The target is the 3-deoxy-D-manno-octulosonate 8-phosphate phosphatase KdsC.

Target sequence: MSVNDLPADIHERAARVRLAVFDVDGVLTDGRLWFAEDGRELKAFYVHDGLGLKRLLANGIEVAIITSRISHLVTERMAELGVAHVYQGQEHKLACFEKLCHALKLDPTQACYTGDDLPDLPVMRQVGLSIAVANAHPWVSEHAHWRTERAGGAGAVREVCDLLLRAQGKAEAELKNYL

Starting minibinder sequence: EEKRATRQYAIKIKNEEQFEEAKEAVEYAYEEFEEEEEELKKLLTLYIEEDEENGKIYFVVNFMVKDAKEFGKVARKVIKEILEVLKEIKKKAQ

A model of the two together, with the target as the first chain:
Amino acid sequence: MSVNDLPADIHERAARVRLAVFDVDGVLTDGRLWFAEDGRELKAFYVHDGLGLKRLLANGIEVAIITSRISHLVTERMAELGVAHVYQGQEHKLACFEKLCHALKLDPTQACYTGDDLPDLPVMRQVGLSIAVANAHPWVSEHAHWRTERAGGAGAVREVCDLLLRAQGKAEAELKNYL
Amino acid sequence: EEKRATRQYAIKIKNEEQFEEAKEAVEYAYEEFEEEEEELKKLLTLYIEEDEENGKIYFVVNFMVKDAKEFGKVARKVIKEILEVLKEIKKKAQ
Repeated sequence: MSVNDLPADIHERAARVRLAVFDVDGVLTDGRLWFAEDGRELKAFYVHDGLGLKRLLANGIEVAIITSRISHLVTERMAELGVAHVYQGQEHKLACFEKLCHALKLDPTQACYTGDDLPDLPVMRQVGLSIAVANAHPWVSEHAHWRTERAGGAGAVREVCDLLLRAQGKAEAELKNYL
Repeated sequence: EEKRATRQYAIKIKNEEQFEEAKEAVEYAYEEFEEEEEELKKLLTLYIEEDEENGKIYFVVNFMVKDAKEFGKVARKVIKEILEVLKEIKKKAQ
């Protein structure tokens, strides 16, 4: 679904967002875990998502990562992108989210959360805009305000970034900078 | 005033004895970075966090840095070593 065809209530929710929060595995990645025989782990990030996140930051929308796993690859990628708030090893994502909102002096209705699996639901039920990626578990999709057309690791996060920028009247100006 | 960025890592532990062990292990790991030690200590906080609703406690490693992009440049090796220590602590807590 194109961001230009958004239901009015989704547009209104997206317009309020000051903080975009993302899960990693299954959202920024396709959800596959890659293990080498020597125990090393790999992750594949999608470059279009990277630009989308940078464009959110440039337009005054904070970005945060809350993930239950710990990976130095996430540390490196988020530093490369300039993402300021990265929380790893978080088994209780809602508690983490609540602390983050308090630190930023934001109401949960000013946050967007994008997830793919059941551990994301406690946060998704509290935010002003909850988004399930196309590859999310059906139970997660059933409780989300909106569902992306693209899968995690394949542009779902970029789609969310574009949605927020369009809802806030920023998308045309961003495109114009490249024409 | 200055931009701030947070990098936080949490692992489940059983009790305060494991917290003291984890704290000591993390502190030992960053001793090999003596030239950055004093500045890193100002950025690093180690504490227990409780999830009372689920009866769980966590060892938390928190870094507060000036700029998100600087985090990867300044603390990269230190963070990598600390994450290896956290893996070992997590194994012992099982």

Nothing here was measured: every structure and every outcome comes from a prediction model.

The first variant, Q8M/E53M, ranks far lower than the starting design. In the binder's first strand, M8 keeps the backbone hydrogen bonds to target V86 and Q88 but loses the hydrogen bond that Q8 makes to Q90. M53, in the second strand, gains contact with target A95. Salt bridges also shift elsewhere, so the lost polar contact is only one possible cause. The start remains the parent sequence.

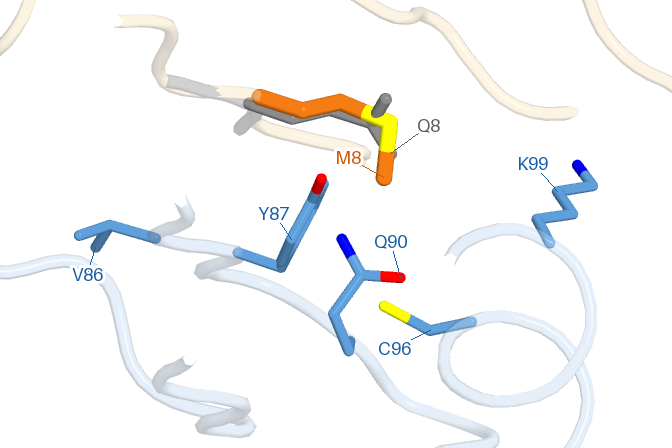
Q8M near target V86, Y87 and Q90, with the old side chain in gray, the new one in orange and target residues in blue. Here and below, any dashes link polar atoms that lie close in one sampled model; the description keeps to bonds found in a majority of the models.

K12Q/E49L is predicted to be severely damaging, and the model cannot place the binder reliably. In the parent, first-strand K12 only grazes target E91, while second-strand E49 forms a salt bridge with target K99. Both edits remove a charge facing an opposite one, which may explain the result.

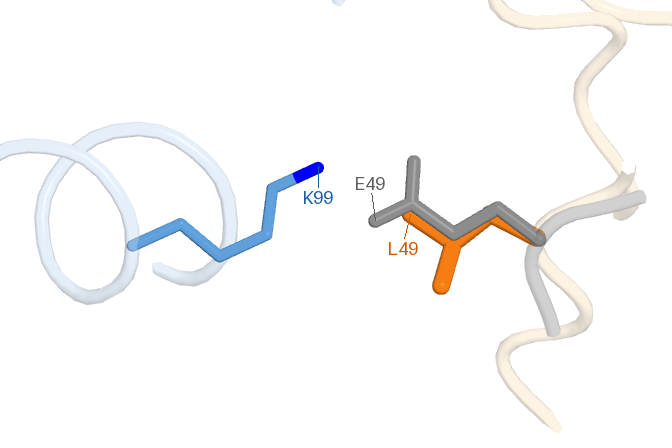
E49L near target K99, with the variant overlaid on the parent's pose.

With K3R/E31K, predicted binding is improved. Binder K3, in the loop before the first strand, has no stable contact, whereas R3 forms a salt bridge with target E62 and a hydrogen bond to the G82 backbone. Arginine's broad guanidinium group can serve both partners and is the likelier source of the gain, since position 31, in the first helix, stays off the interface. Both edits enter the parent sequence.

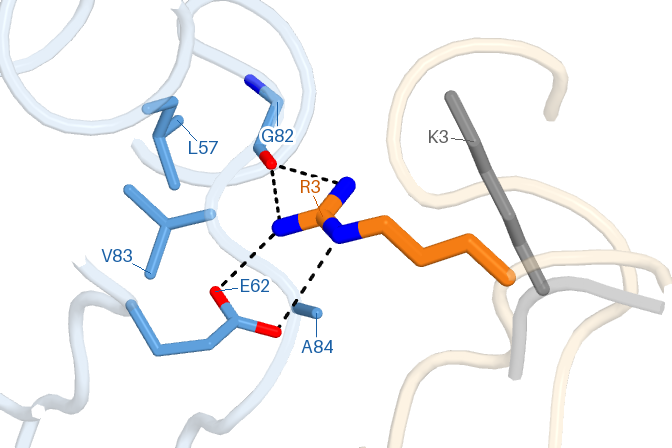
K3R beside target E62, G82, V83 and A84.

A10S/R76K/L83V ranks much lower and yields no dependable complex. In the parent, first-strand A10 pairs through its backbone with target Q88. In the binder's third helix, R76 forms a salt bridge with target E76, and L83 rests against target H72. The edits look conservative, but they disturb two parts of the interface at once, and their effects cannot be separated.

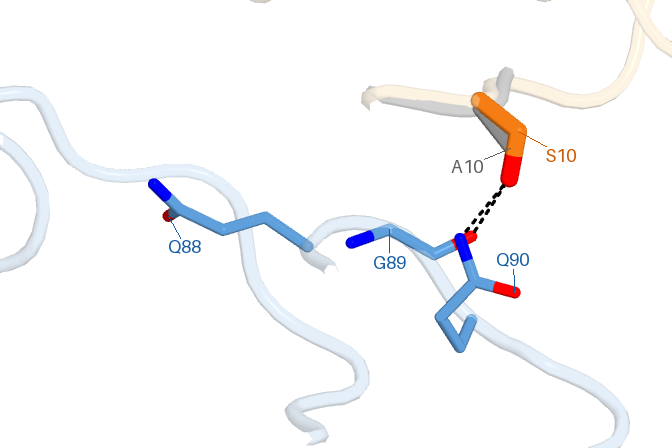
A10S next to target Q88, G89 and Q90.

R7K/Q8N is expected to be a far weaker binder, and its docking is uncertain. The parent's first-strand R7 hydrogen-bonds to the backbone of target V83 and A84 and lies against V86, while Q8 pairs with the target strand and contacts Y87. Lysine keeps the charge but offers fewer hydrogen-bonding arrangements, and asparagine is shorter and less suited to a strand. Either could loosen the pairing.

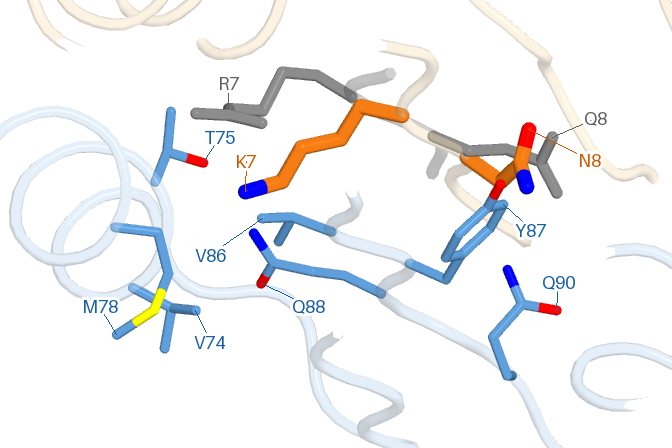
R7K/Q8N near target V86, Y87 and Q88, with the variant superposed on the parent's pose.

For Y9L/K56Y/Y58K, predicted binding is sharply reduced, again without a trustworthy pose. First-strand Y9 normally hydrogen-bonds to target T75 and lies against I70 and Q88. In the binder's third strand, K56 forms a salt bridge with target E91, and Y58 hydrogen-bonds to the same glutamate. Removing both tyrosines sacrifices rings and hydroxyls that engage the target, a plausible reason for the drop.

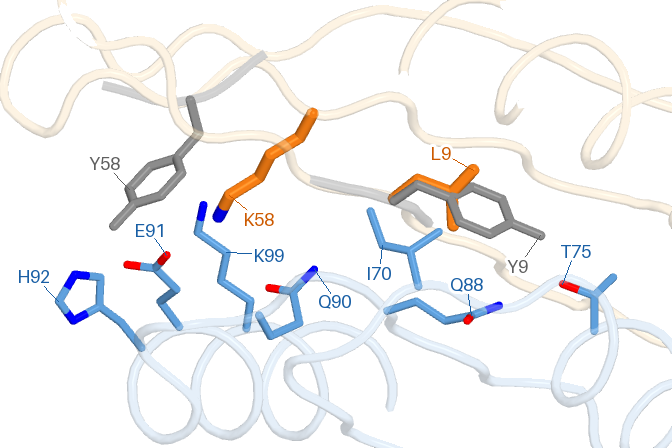
Y9L and Y58K among target I70, T75, Q88, E91 and H92.

R7S/I11T, two edits in the first strand, is inferior by the score. Serine is too short to reproduce the hydrogen bonds from R7 to the target backbone and only brushes T75 and V86. T11 gives up a marginal contact with target I70. The larger loss of contacts is at position 7, which suggests that it matters more.

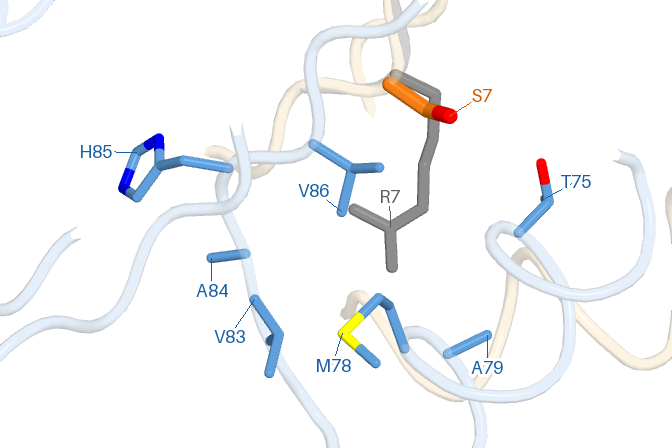
R7S near target T75, V83, A84 and V86.

D51E/K56E is predicted to be advantageous. In the second strand, D51 contacts target H92, whereas the longer E51 forms a salt bridge with K99 as binder E49 loses its own. In the third strand, E56 trades the salt bridge with target E91 for a hydrogen bond to H92, despite sitting near E91's like charge. Binder K12 now pairs with E91, and E53 and N54 meet H92. This rearranged network probably outweighs the repulsion, and both edits are carried forward.

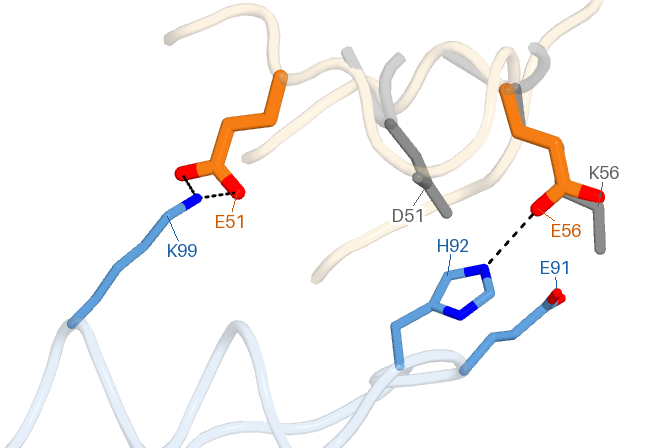
D51E/K56E with target E91, H92 and K99.

Y9Q/A10V ranks far below the updated parent. Q9 still touches target Q88 but lacks tyrosine's hydrogen bond to T75 and its contact with I70. V10 keeps the backbone pairing and adds contact with target Q90, yet binder N54 and E56 disengage from H92. The lost tyrosine, crowding by the branched valine, or both may be responsible.

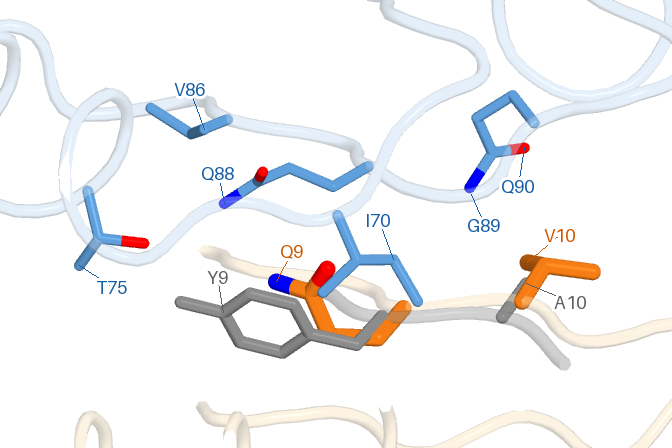
Y9Q/A10V near target I70, T75, Q88 and Q90.

Predicted binding is reduced for A68D/F71L/R76K. In the binder loop before the third helix, A68 sits against target A84, while the charged D68 only skims G82. L71 preserves phenylalanine's contact with target A79. K76 fails to keep the salt bridge with target E76, so a positive charge alone appears insufficient there, although the loop edit may also contribute.

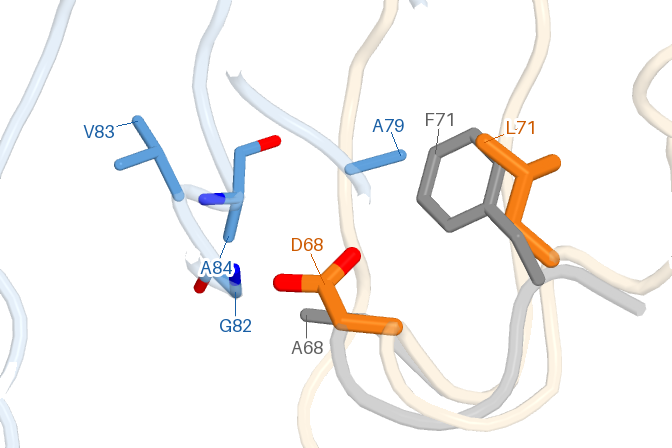
A68D and F71L beside target A79, G82 and A84.

T6H/E53I/L83V is expected to be a stronger binder. First-strand H6 retains the backbone pairing with target A84 and V86, and its ring adds a hydrogen bond to Y87. I53 contacts target H92 and A95 as glutamate did, without bringing a charge to that surface. Binder V83 still meets target H72, so L83V, seen earlier in a much lower-ranked variant, is acceptable in this setting. No edit can be credited alone, and all three join the parent sequence.

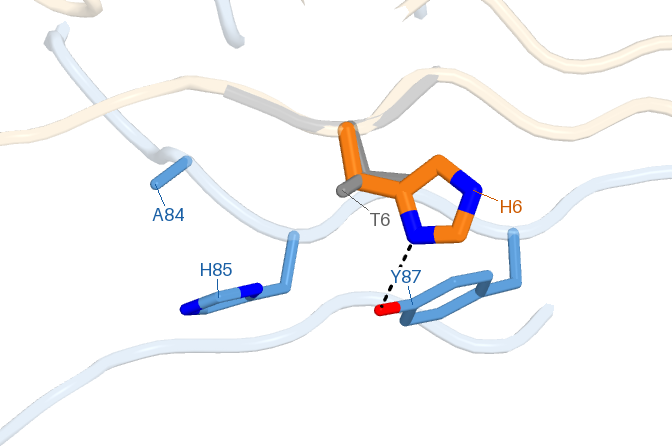
T6H with target A84, H85 and Y87.

Y9F/I79Q ranks lower. F9 lies against target I70 and Q88 but has no hydroxyl to bond with T75. Q79, in the third helix, makes closer contact with T75 than isoleucine does, evidently without compensating. All three replacements tried at position 9 remove the hydroxyl and occur in lower-ranked variants, which points to a role for that hydrogen bond.

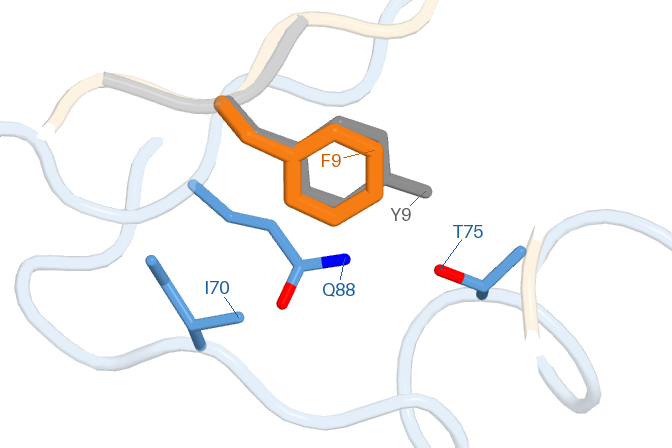
Y9F near target I70, T75 and Q88.

R3F/K80S is predicted to be highly damaging. F3 has no lasting contact with the target, so the links to E62 and the G82 backbone disappear. S80, in the third helix, still touches target H72, as lysine does. Together with the earlier gain on introducing R3, this suggests that the arginine is an important anchor.

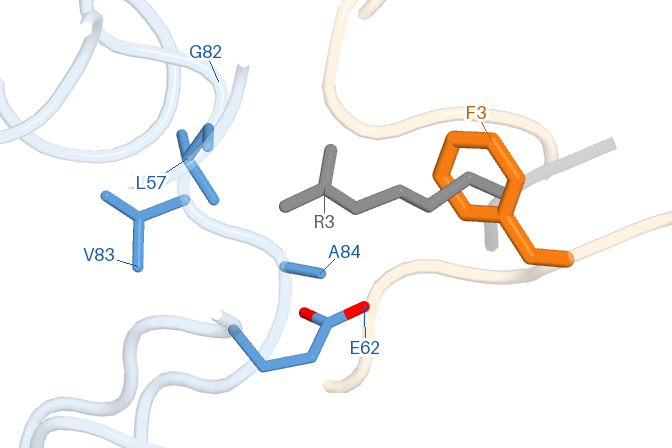
R3F beside target E62, G82 and A84.

R7M/E84D/K87N is inferior to the parent by the score. Methionine is long but cannot donate hydrogen bonds to the backbone of target V83 and A84, and it keeps only a faint contact with V86. The two third-helix edits change little: binder position 84 stays off the target, and 87 remains at the edge of I70. As with lysine and serine, the loss of R7 is a likely cause.

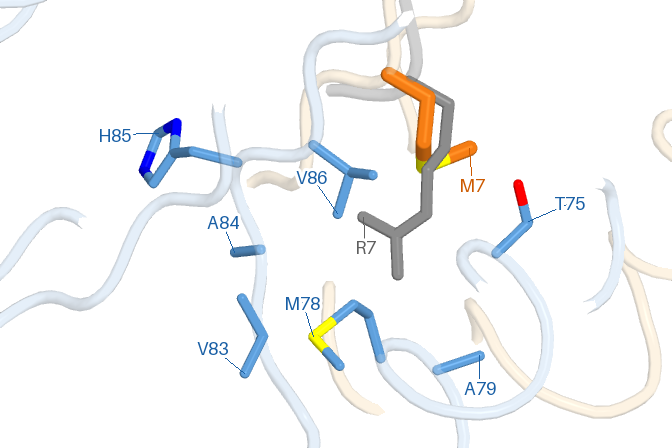
R7M near target V83, A84 and V86.

With A10R/E56K, predicted binding is greatly reduced. R10 keeps its backbone pairing and contacts target G89 and Q90, but brings a positive charge close to K99. Restoring K56 removes the hydrogen bond to target H92 without recovering the salt bridge to E91. Binder Y58 also loses contact with H92, and I53 with A95. Charge repulsion and a weakened H92 patch could both contribute.

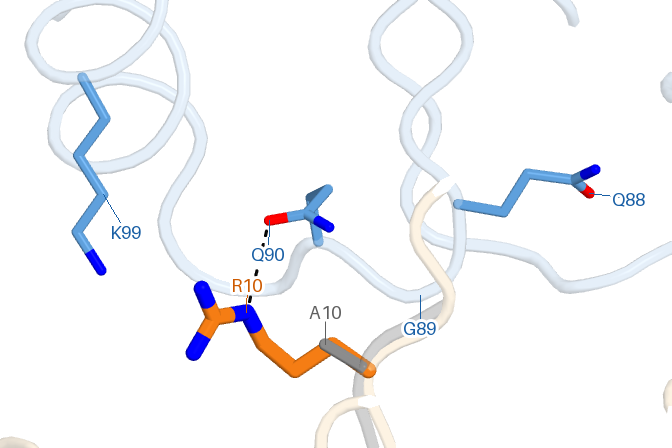
A10R with target Q88, G89, Q90 and K99.

The best design overall is the parent established by T6H/E53I/L83V, which also carries K3R/E31K and D51E/K56E. It ranks far higher than the start, and its interface is predicted with confidence.

Final sequence: EERRAHRQYAIKIKNEEQFEEAKEAVEYAYKEFEEEEEELKKLLTLYIEEEEINGEIYFVVNFMVKDAKEFGKVARKVIKEIVEVLKEIKKKAQ

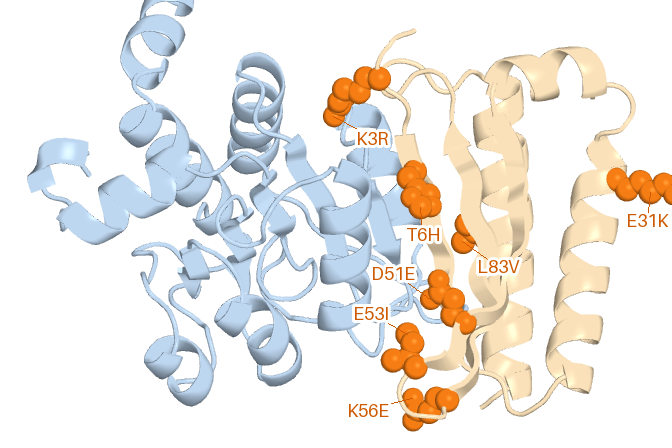
The final complex, with the target in pale blue, the binder in pale orange and side chains that differ from the start as orange spheres.

Against this target, the predictions favor a binder strand that pairs with the backbone of A84, V86 and Q88 and carries side chains with specific polar partners. These are R7 for the target's V83 and A84 backbone, Y9 for T75, H6 for Y87, Q8 for Q90 and K12 for E91, with R3 in the preceding loop reaching E62 and G82. Alanine appears to suit position 10, since serine, valine and arginine all occur in much lower-ranked variants.

Beside that strand, the predictions favor E51 opposite target K99, nonpolar I53 against H92 and A95, and E56 and Y58 as hydrogen-bond partners for H92. On the other side, they favor a small A68 against target A84, R76 opposite target E76 and a hydrophobic residue at binder position 83 against H72. Because every variant combines edits, these preferences are inferences. They argue against replacing the interface arginines, even with lysine, removing the Y9 hydroxyl, or placing a positive charge near target K99.